# A nanobody on the helix and strand of a PaaI family thioesterase

The nanobody covered a patch of a Corynebacterium PaaI family thioesterase where a helix lay beside a β-strand. The helix presented a glutamate, a tryptophan, aliphatic side chains and serines, while the strand offered exposed backbone.

Target sequence: MGIEVLEQSAGKVVARIPITGNRQFRGVLHGGAIIALGEAAGWGALIHASSFGMGAVGVDINATHHRTGLSGFATATATAIKLGRMLASYEVVVNDDGERLSTIRVTNAIIGMST

Starting nanobody: QVQLVESGGGLVQPGGSLRLSCAASGSTISNKIIGWYRQAPGKQRELVAHILSDGTTYYADSVKGRFTISRDNAKNTVYLQMNSLKPEDTAVYYCNEERPVYRGGIFYLSPREDSWGQGTQVTVSS

Here is the predicted structure of the unmutated complex.
Amino acid sequence: MGIEVLEQSAGKVVARIPITGNRQFRGVLHGGAIIALGEAAGWGALIHASSFGMGAVGVDINATHHRTGLSGFATATATAIKLGRMLASYEVVVNDDGERLSTIRVTNAIIGMST
Amino acid sequence: QVQLVESGGGLVQPGGSLRLSCAASGSTISNKIIGWYRQAPGKQRELVAHILSDGTTYYADSVKGRFTISRDNAKNTVYLQMNSLKPEDTAVYYCNEERPVYRGGIFYLSPREDSWGQGTQVTVSS
């Protein structure tokens, strides 16, 4: 999918994807590409979990698509709503050139990693 | 690809201190996640501490409050300051780059398993 991470912290992740290479039905950005951009929250959750030596797993994602993406890049900005010991929640806003394409709510669980 | 070389190990008495160095070459480490690991005889290699690109740190419970990880970007080096050393800290210590991985729906940090160095021996003995 060609996801490029532009900023990465526990509180904020910015990622983008080219719209041209991820089109589907009627030449618009397909729902799978939007969900993949929602995973930007997972990288923020990982940074948060890493302060406990733990990992993160997505447990909920809810997306509302407002507009179609036409060209250029779709940019996701994941902003932390709450960073807890067990759950990390984010709002992810997907924009194309200042136009909001999607609003996404993502919750990740903080999990122990056995090796 | 970054090359990492461990140094600074040695023999020390209980309660003593050592400072380990993880010197990098081939690329800068300012934007990388570096972890210190240790492996005692007959045990699996375990994460001791790591430092993320944004300065976030983690310490294993067994070393928290005694060890400090830090980064010096000008020297392209990550350090592990080990204070109040105990016999159970005896191990070969390794540093490695950690990479964010998304696999099986799980986000985690993974060392580069194909790039472990020789490590540096720390022995804590009276």

All structures were modelled, so every effect on binding is a prediction rather than a measurement. Numbering runs sequentially along each chain and follows no antibody scheme. In each round, a script mutated the best design so far. Target residues are marked as such, and all others belong to the nanobody.

## The CDR3 aromatics and the end of the helix

Round 1 combined p.Phe107Trp and p.Tyr108Phe in CDR3. Phe107 had nestled against target Gly42, Trp43, Leu46 and Ala56, sharing a backbone hydrogen bond with that alanine, while Tyr108 lay against target Met113. The variant was inferior by the score and could not be placed reliably. The larger indole may have crowded the site, although neither mutation was tested alone.

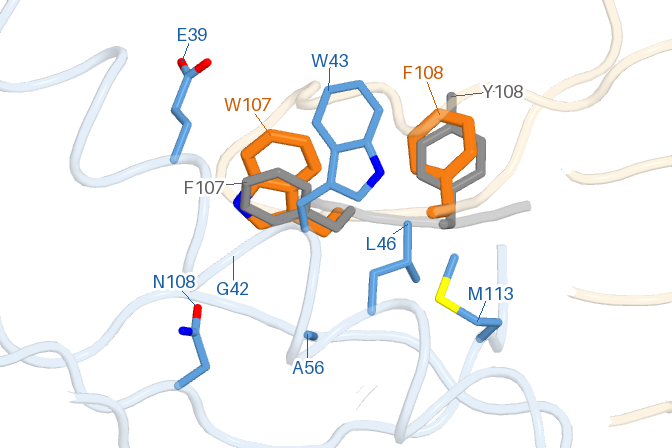
The p.Phe107Trp and p.Tyr108Phe sites, with old side chains gray, new ones orange, and target residues including Trp43, Leu46 and Met113 blue. Dashes in these pictures mark polar contacts in a single prediction; a bond that most other predictions lack is treated as absent in the text.

Round 2 made p.His50Asn and p.Tyr58Leu in CDR2. His50 had hydrogen-bonded to the backbone of target Ser50, and Tyr58 had covered target Ser51, Phe52 and Gly53 at the helix end. This pair was predicted to bind worse. Its position on the target was uncertain, so contacts offered no explanation.

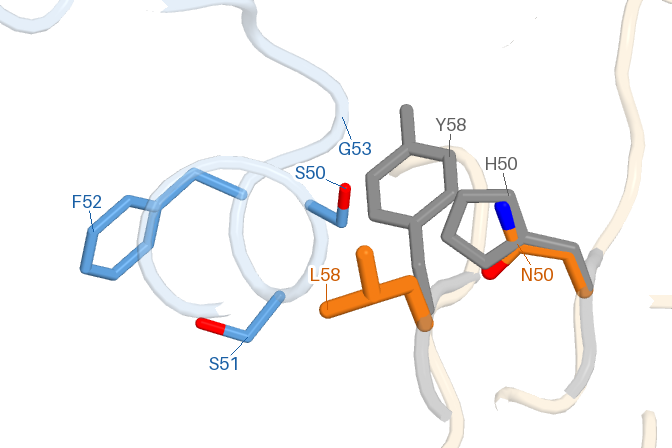
The p.His50Asn and p.Tyr58Leu variant laid onto the earlier pose, beside target Ser50, Ser51, Phe52 and Gly53.

Round 3 introduced p.Phe107Val alone, replacing the ring that lay between the target's helix and strand. The modelled interface deteriorated, and no dependable arrangement emerged. Valine was probably too short to fill the space left by phenylalanine.

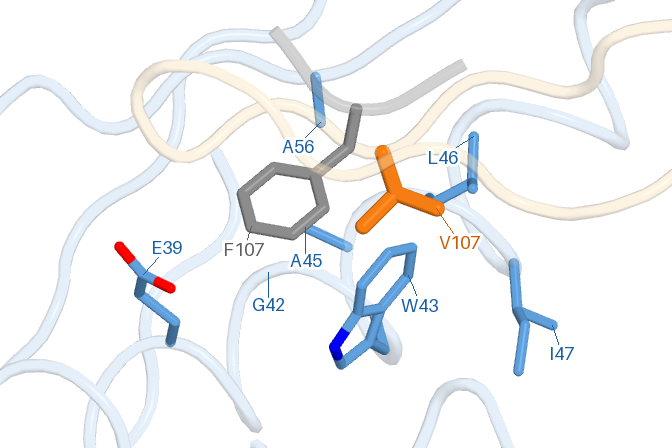
The p.Phe107Val variant laid onto the earlier pose, near target Gly42, Trp43, Leu46 and Ala56.

## Along the face of the helix

Round 4 paired p.Tyr102Arg with p.Leu109Phe. Tyr102 had rested on target Glu39 and Trp43, hydrogen-bonding to the glutamate, and Leu109 had touched target Leu46. The mutations were predicted to boost binding and were carried forward.

Arg102 formed a salt bridge with target Glu39 and stayed against target Trp43, while Phe109 spanned target Leu46 and Ser50. Gly105 gained a backbone hydrogen bond with target Gly58, although Ile106 left target Ile111. Charge pairing or wider coverage of the helix could have helped, but their shares were inseparable.

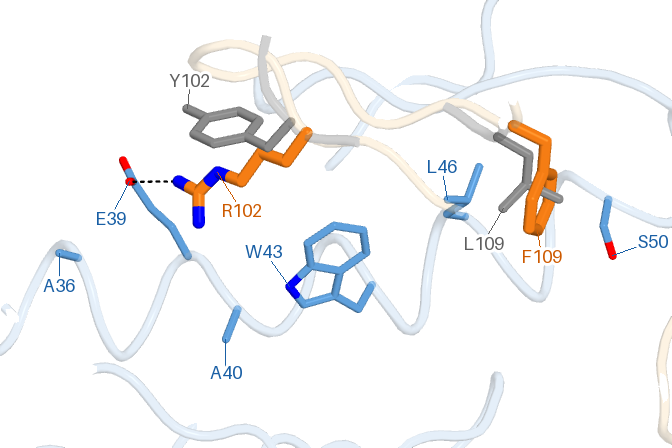
The p.Tyr102Arg and p.Leu109Phe sites with target Glu39, Trp43, Leu46 and Ser50.

Round 5 tried p.Pro100Leu, where proline had leaned on target Trp43. The variant was inferior by the score, with no trustworthy placement. Leucine may have fitted this spot poorly, but there were no reliable contacts to check.

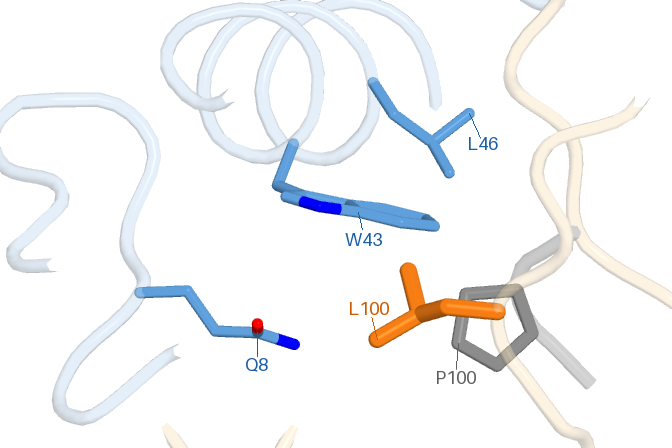
The p.Pro100Leu site with target Gln8, Trp43 and Leu46.

Round 6 made p.Leu52Ala, shortening a CDR2 side chain that then rested on target Ser50. The modelled interface improved, and the mutation was kept. Ala52 only grazed target Ile47, but Asp54 now met target Ser9 and hydrogen-bonded to the backbone of target Ala10, and Arg102 packed against target Glu39. The hydrogen bonds from His50 and Gly105 were lost. Removing bulk plausibly let CDR2 settle differently against the target.

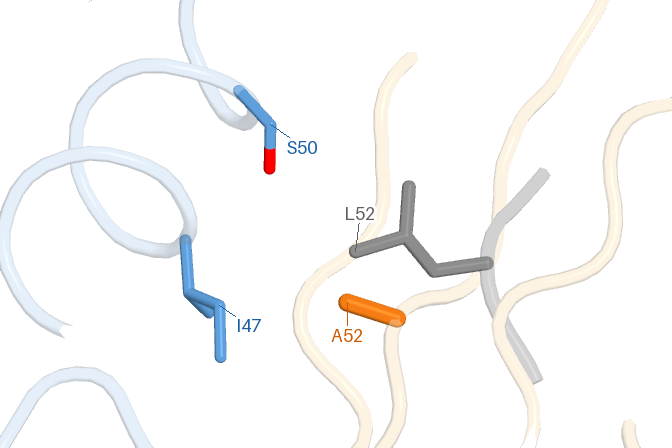
The p.Leu52Ala site with target Ile47 and Ser50.

Round 7 returned to the proline beside target Trp43 with p.Pro100Met. This variant was predicted to bind better and became the best design so far. Met100 reached target Gln8, Trp43, Leu46 and Ile47. Its flexible chain may have followed the surface more easily than leucine could, though leucine had been tested before position 52 changed.

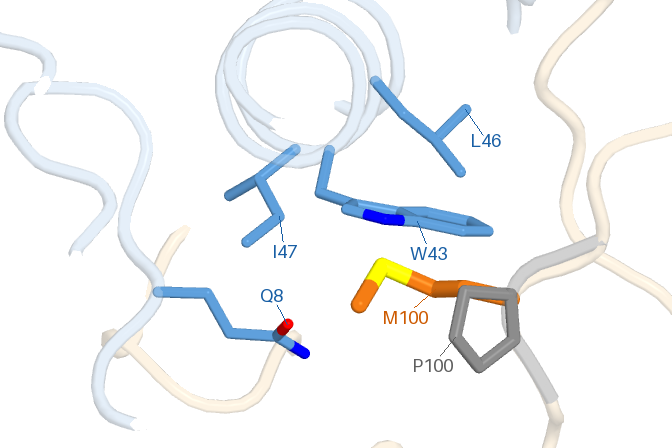
The p.Pro100Met site among target Gln8, Trp43, Leu46 and Ile47.

## CDR1 and the CDR2 edge

Round 8 introduced p.Thr28Ser at a CDR1 position with no lasting target contact. Predicted binding was about the same, and threonine stayed. Serine also made no steady contact, which probably explained the indifference.

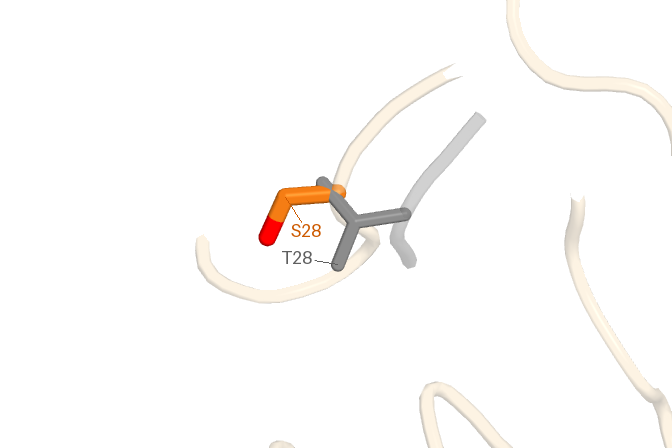
The p.Thr28Ser site, with no target residue near enough to draw.

Round 9 combined p.Asp54Trp and p.Thr56Arg. Asp54 had engaged target Ser9 and Ala10, while Thr56 sat against target Ser51. The modelled interface deteriorated sharply. Trp54 lay on target Ile47 instead, and Arg56 merely brushed target His48, Ser50 and Ser51. Losing aspartate's hydrogen bond was a likely cost, although either bulky replacement could have contributed.

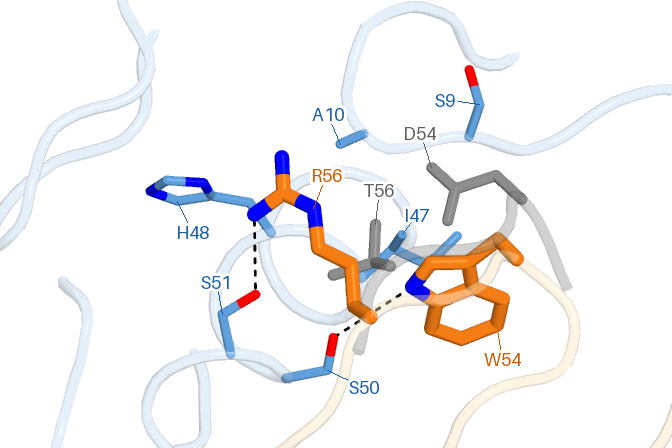
The p.Asp54Trp and p.Thr56Arg sites with target Ser9, Ala10, Ile47 and Ser51.

Round 10 applied p.Tyr58His to the ring covering target Ser51, Phe52 and Gly53. The variant was roughly level by the score and was not adopted. His58 contacted only target Gly53 but hydrogen-bonded to its backbone, perhaps compensating for the narrower packing.

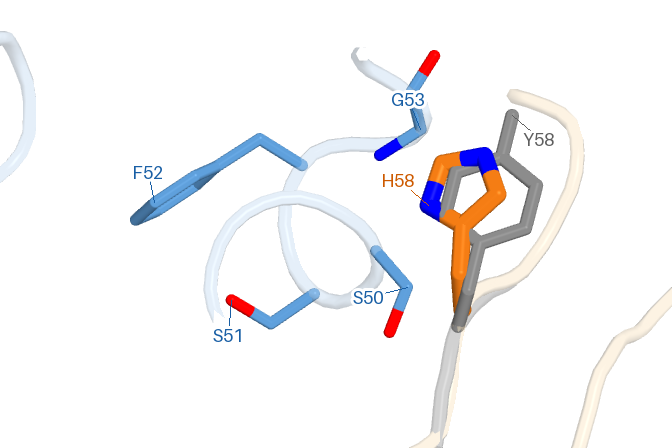
The p.Tyr58His site beside target Ser51, Phe52 and Gly53.

## The strand edge and the helix glutamate

Round 11 made p.Gly105Ser. In the best design so far, Gly105 again shared a backbone hydrogen bond with target Gly58. Predicted binding was essentially unchanged, so glycine remained. Ser105 preserved the bond, while Ile106 lost touch with target Met113. A bond between backbones needs no particular side chain, which may explain the tolerance.

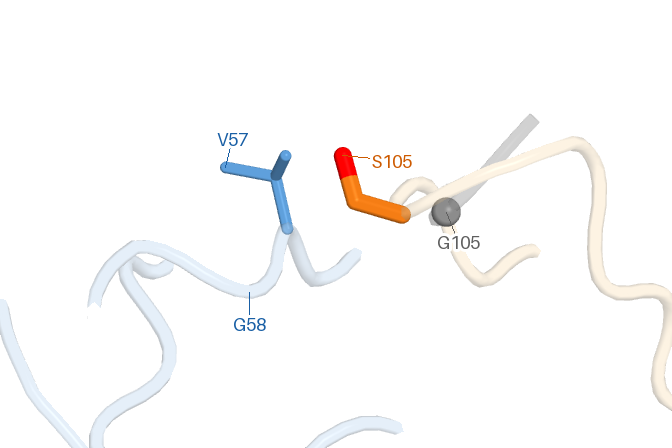
The p.Gly105Ser site with target Val57 and Gly58.

Round 12 tested p.Arg102Ser, removing the side chain that formed a salt bridge with target Glu39 and lay on target Trp43. The mutation was predicted to diminish binding. Ser102 hydrogen-bonded to the glutamate, which Phe107 now also touched, but it missed the tryptophan. That lost packing may have mattered.

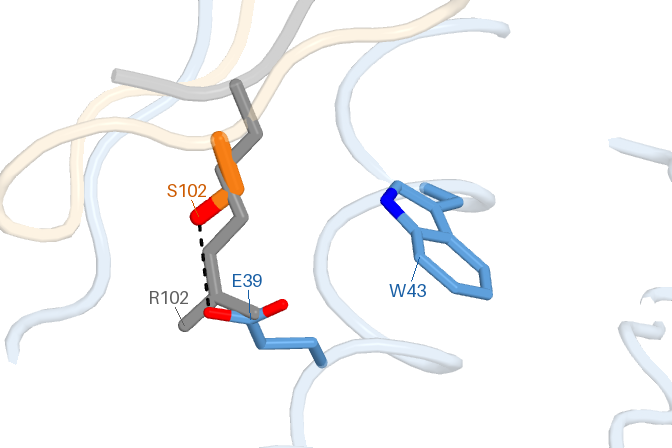
The p.Arg102Ser site with target Glu39 and Trp43.

## CDR2 at the helix end and neighbouring loop

Round 13 used p.Tyr58Ile to replace the ring over target Ser51, Phe52 and Gly53. The variant was predicted to bind far worse. Ile58 touched target Ser50 instead, Asn31 and Ile33 met target Gln8, Phe107 reached target Glu39, and Arg102 left target Trp43. Such scattered changes suggested that the whole nanobody had shifted. Since histidine was tolerated, a flat ring seemed to suit the helix end better than a branched aliphatic group.

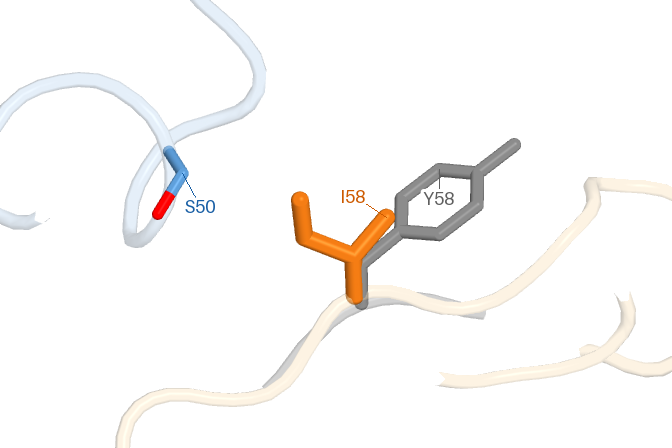
The p.Tyr58Ile site near target Ser50, with the old binder laid onto the new pose.

Round 14 introduced p.Asp54His, where aspartate had touched target Ser9 and bonded to the backbone of target Ala10. This variant was far inferior by the score. His54 lost both contacts and only skimmed target Ile47. A compact carboxylate readily accepts a hydrogen bond from a backbone amide, a role that apparently neither histidine nor tryptophan could fill here.

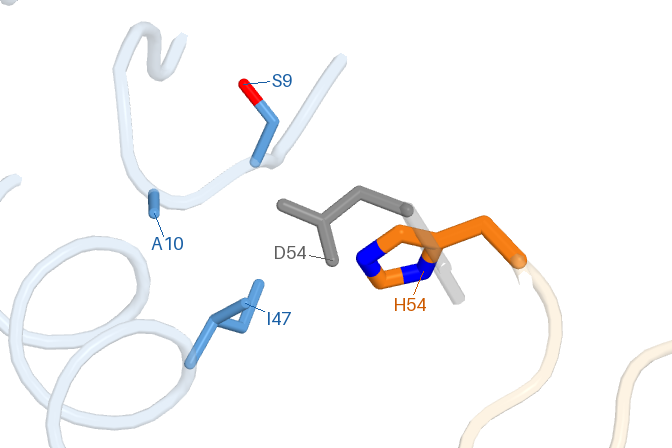
The p.Asp54His site with target Ser9, Ala10 and Ile47.

## Around the target's tryptophan

Round 15 paired p.Phe107His with p.Tyr108Phe. Phe107 had contacted target Gly42, Trp43, Leu46 and Ala56, and Tyr108 had contacted target Met113. The modelled interface deteriorated. His107 kept the backbone pairing with target Ala56 and added a hydrogen bond there, but lost target Trp43, while Phe108 stayed on the methionine. A smaller, more polar ring probably suited this hydrophobic site less well, though the missing tyrosine hydroxyl could also have counted.

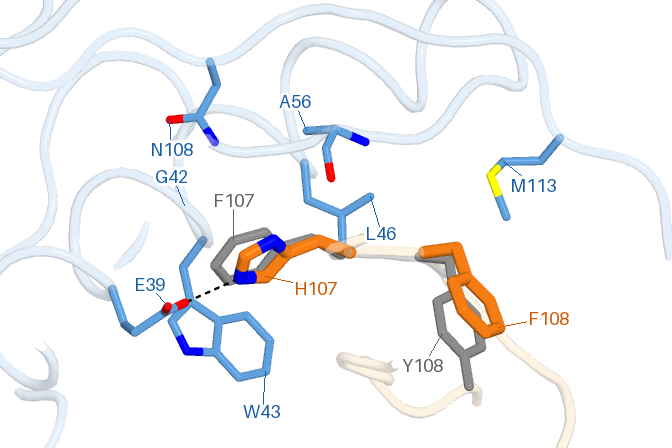
The p.Phe107His and p.Tyr108Phe sites with target Trp43, Leu46, Ala56 and Met113.

Round 16 reversed a charge with p.Arg102Asp, at the residue paired with target Glu39 and resting on target Trp43. Predicted binding scarcely moved, and arginine was retained. Asp102 packed against both residues despite bringing like charges together. Phe107 gained contact with target Glu39, and Met100 lost target Gln8. The salt bridge therefore looked dispensable. Contact with the tryptophan, which aspartate kept and serine lost, fitted the outcomes better than charge did.

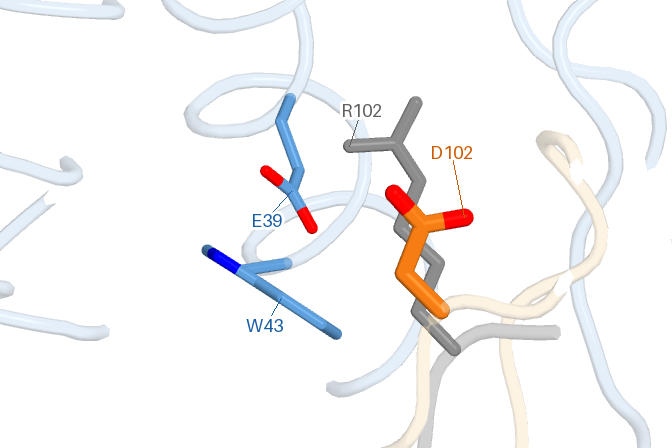
The p.Arg102Asp site with target Glu39 and Trp43.

Round 17 combined p.Ser53Pro with the reversion p.Arg102Tyr. Ser53 had lightly touched target Gln8 and Ile47, while Arg102 engaged target Glu39 and Trp43. Together they were predicted to diminish binding.

Pro53 sat against target Gln8, and Tyr102 touched the glutamate without reaching the tryptophan. Elsewhere, Asn31, Thr56 and Phe107 gained contacts, but Tyr58 lost target Phe52 and Ile106 lost target Val57. Either the lost tryptophan contact or a stiffened CDR2 might have been responsible.

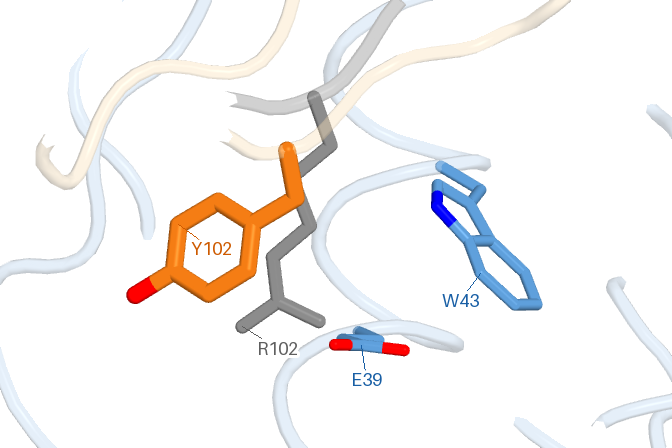
The p.Arg102Tyr site with target Glu39 and Trp43.

Round 18 made p.Ile33Val and p.Met100Asn. Ile33 had no persistent target contact, whereas Met100 lay across target Gln8, Trp43, Leu46 and Ile47. The variant was superior by the score, and both mutations were kept. Asn100 hydrogen-bonded to target Gln8 and stayed on target Trp43, Thr56 gained target Ile47, and Val33 made no steady contact. A well-placed polar bond may have outweighed broader packing, although an indirect effect of valine remained possible.

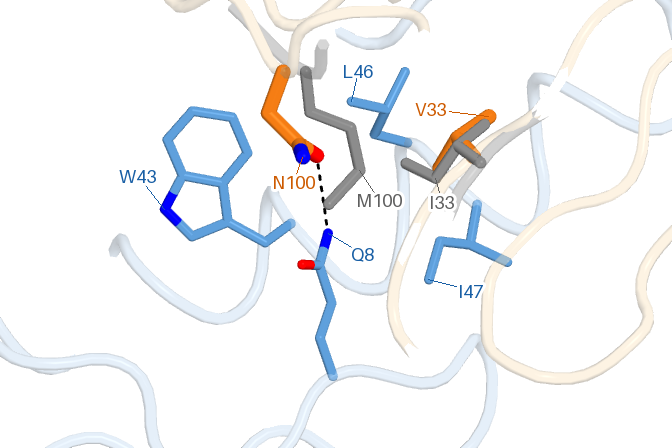
The p.Ile33Val and p.Met100Asn sites with target Gln8, Trp43, Leu46 and Ile47.

## The whole interface

The design from round 18 was the best overall, carrying p.Ile33Val, p.Leu52Ala, p.Pro100Asn, p.Tyr102Arg and p.Leu109Phe. It was predicted to bind far better than the starting nanobody, and its interface was modelled with confidence.

Final nanobody: QVQLVESGGGLVQPGGSLRLSCAASGSTISNKVIGWYRQAPGKQRELVAHIASDGTTYYADSVKGRFTISRDNAKNTVYLQMNSLKPEDTAVYYCNEERNVRRGGIFYFSPREDSWGQGTQVTVSS

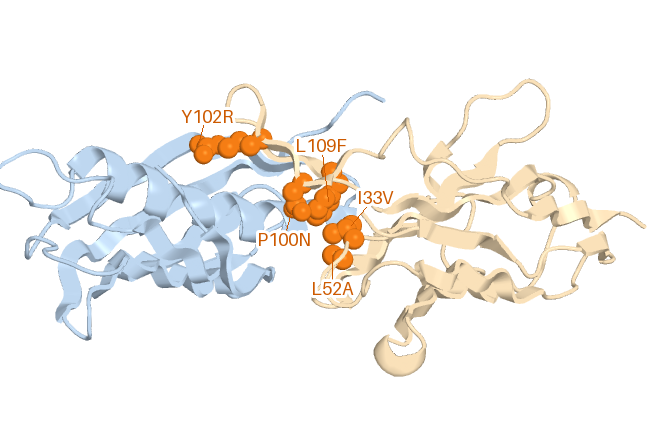
The final complex, with the target pale blue, the nanobody pale orange, and side chains that differ from the start as orange spheres.

In CDR3, the predictions favored phenylalanine at 107, seated between the target's helix and strand. They also favored side chains at 100 and 102 that stayed against target Trp43: asparagine or methionine at 100, both reaching target Gln8, and arginine or aspartate at 102. Ile106, Tyr108 and Phe109 supplied hydrophobic cover, although their individual contributions were never isolated.

In CDR2, the predictions favored a small residue at 52, aspartate at 54 facing the backbone of target Ala10, and a flat ring at 58 over the helix end. They argued most strongly against bulky rings at 54 and isoleucine at 58, and also against leucine at 100, serine at 102 and every tested variant that replaced Phe107.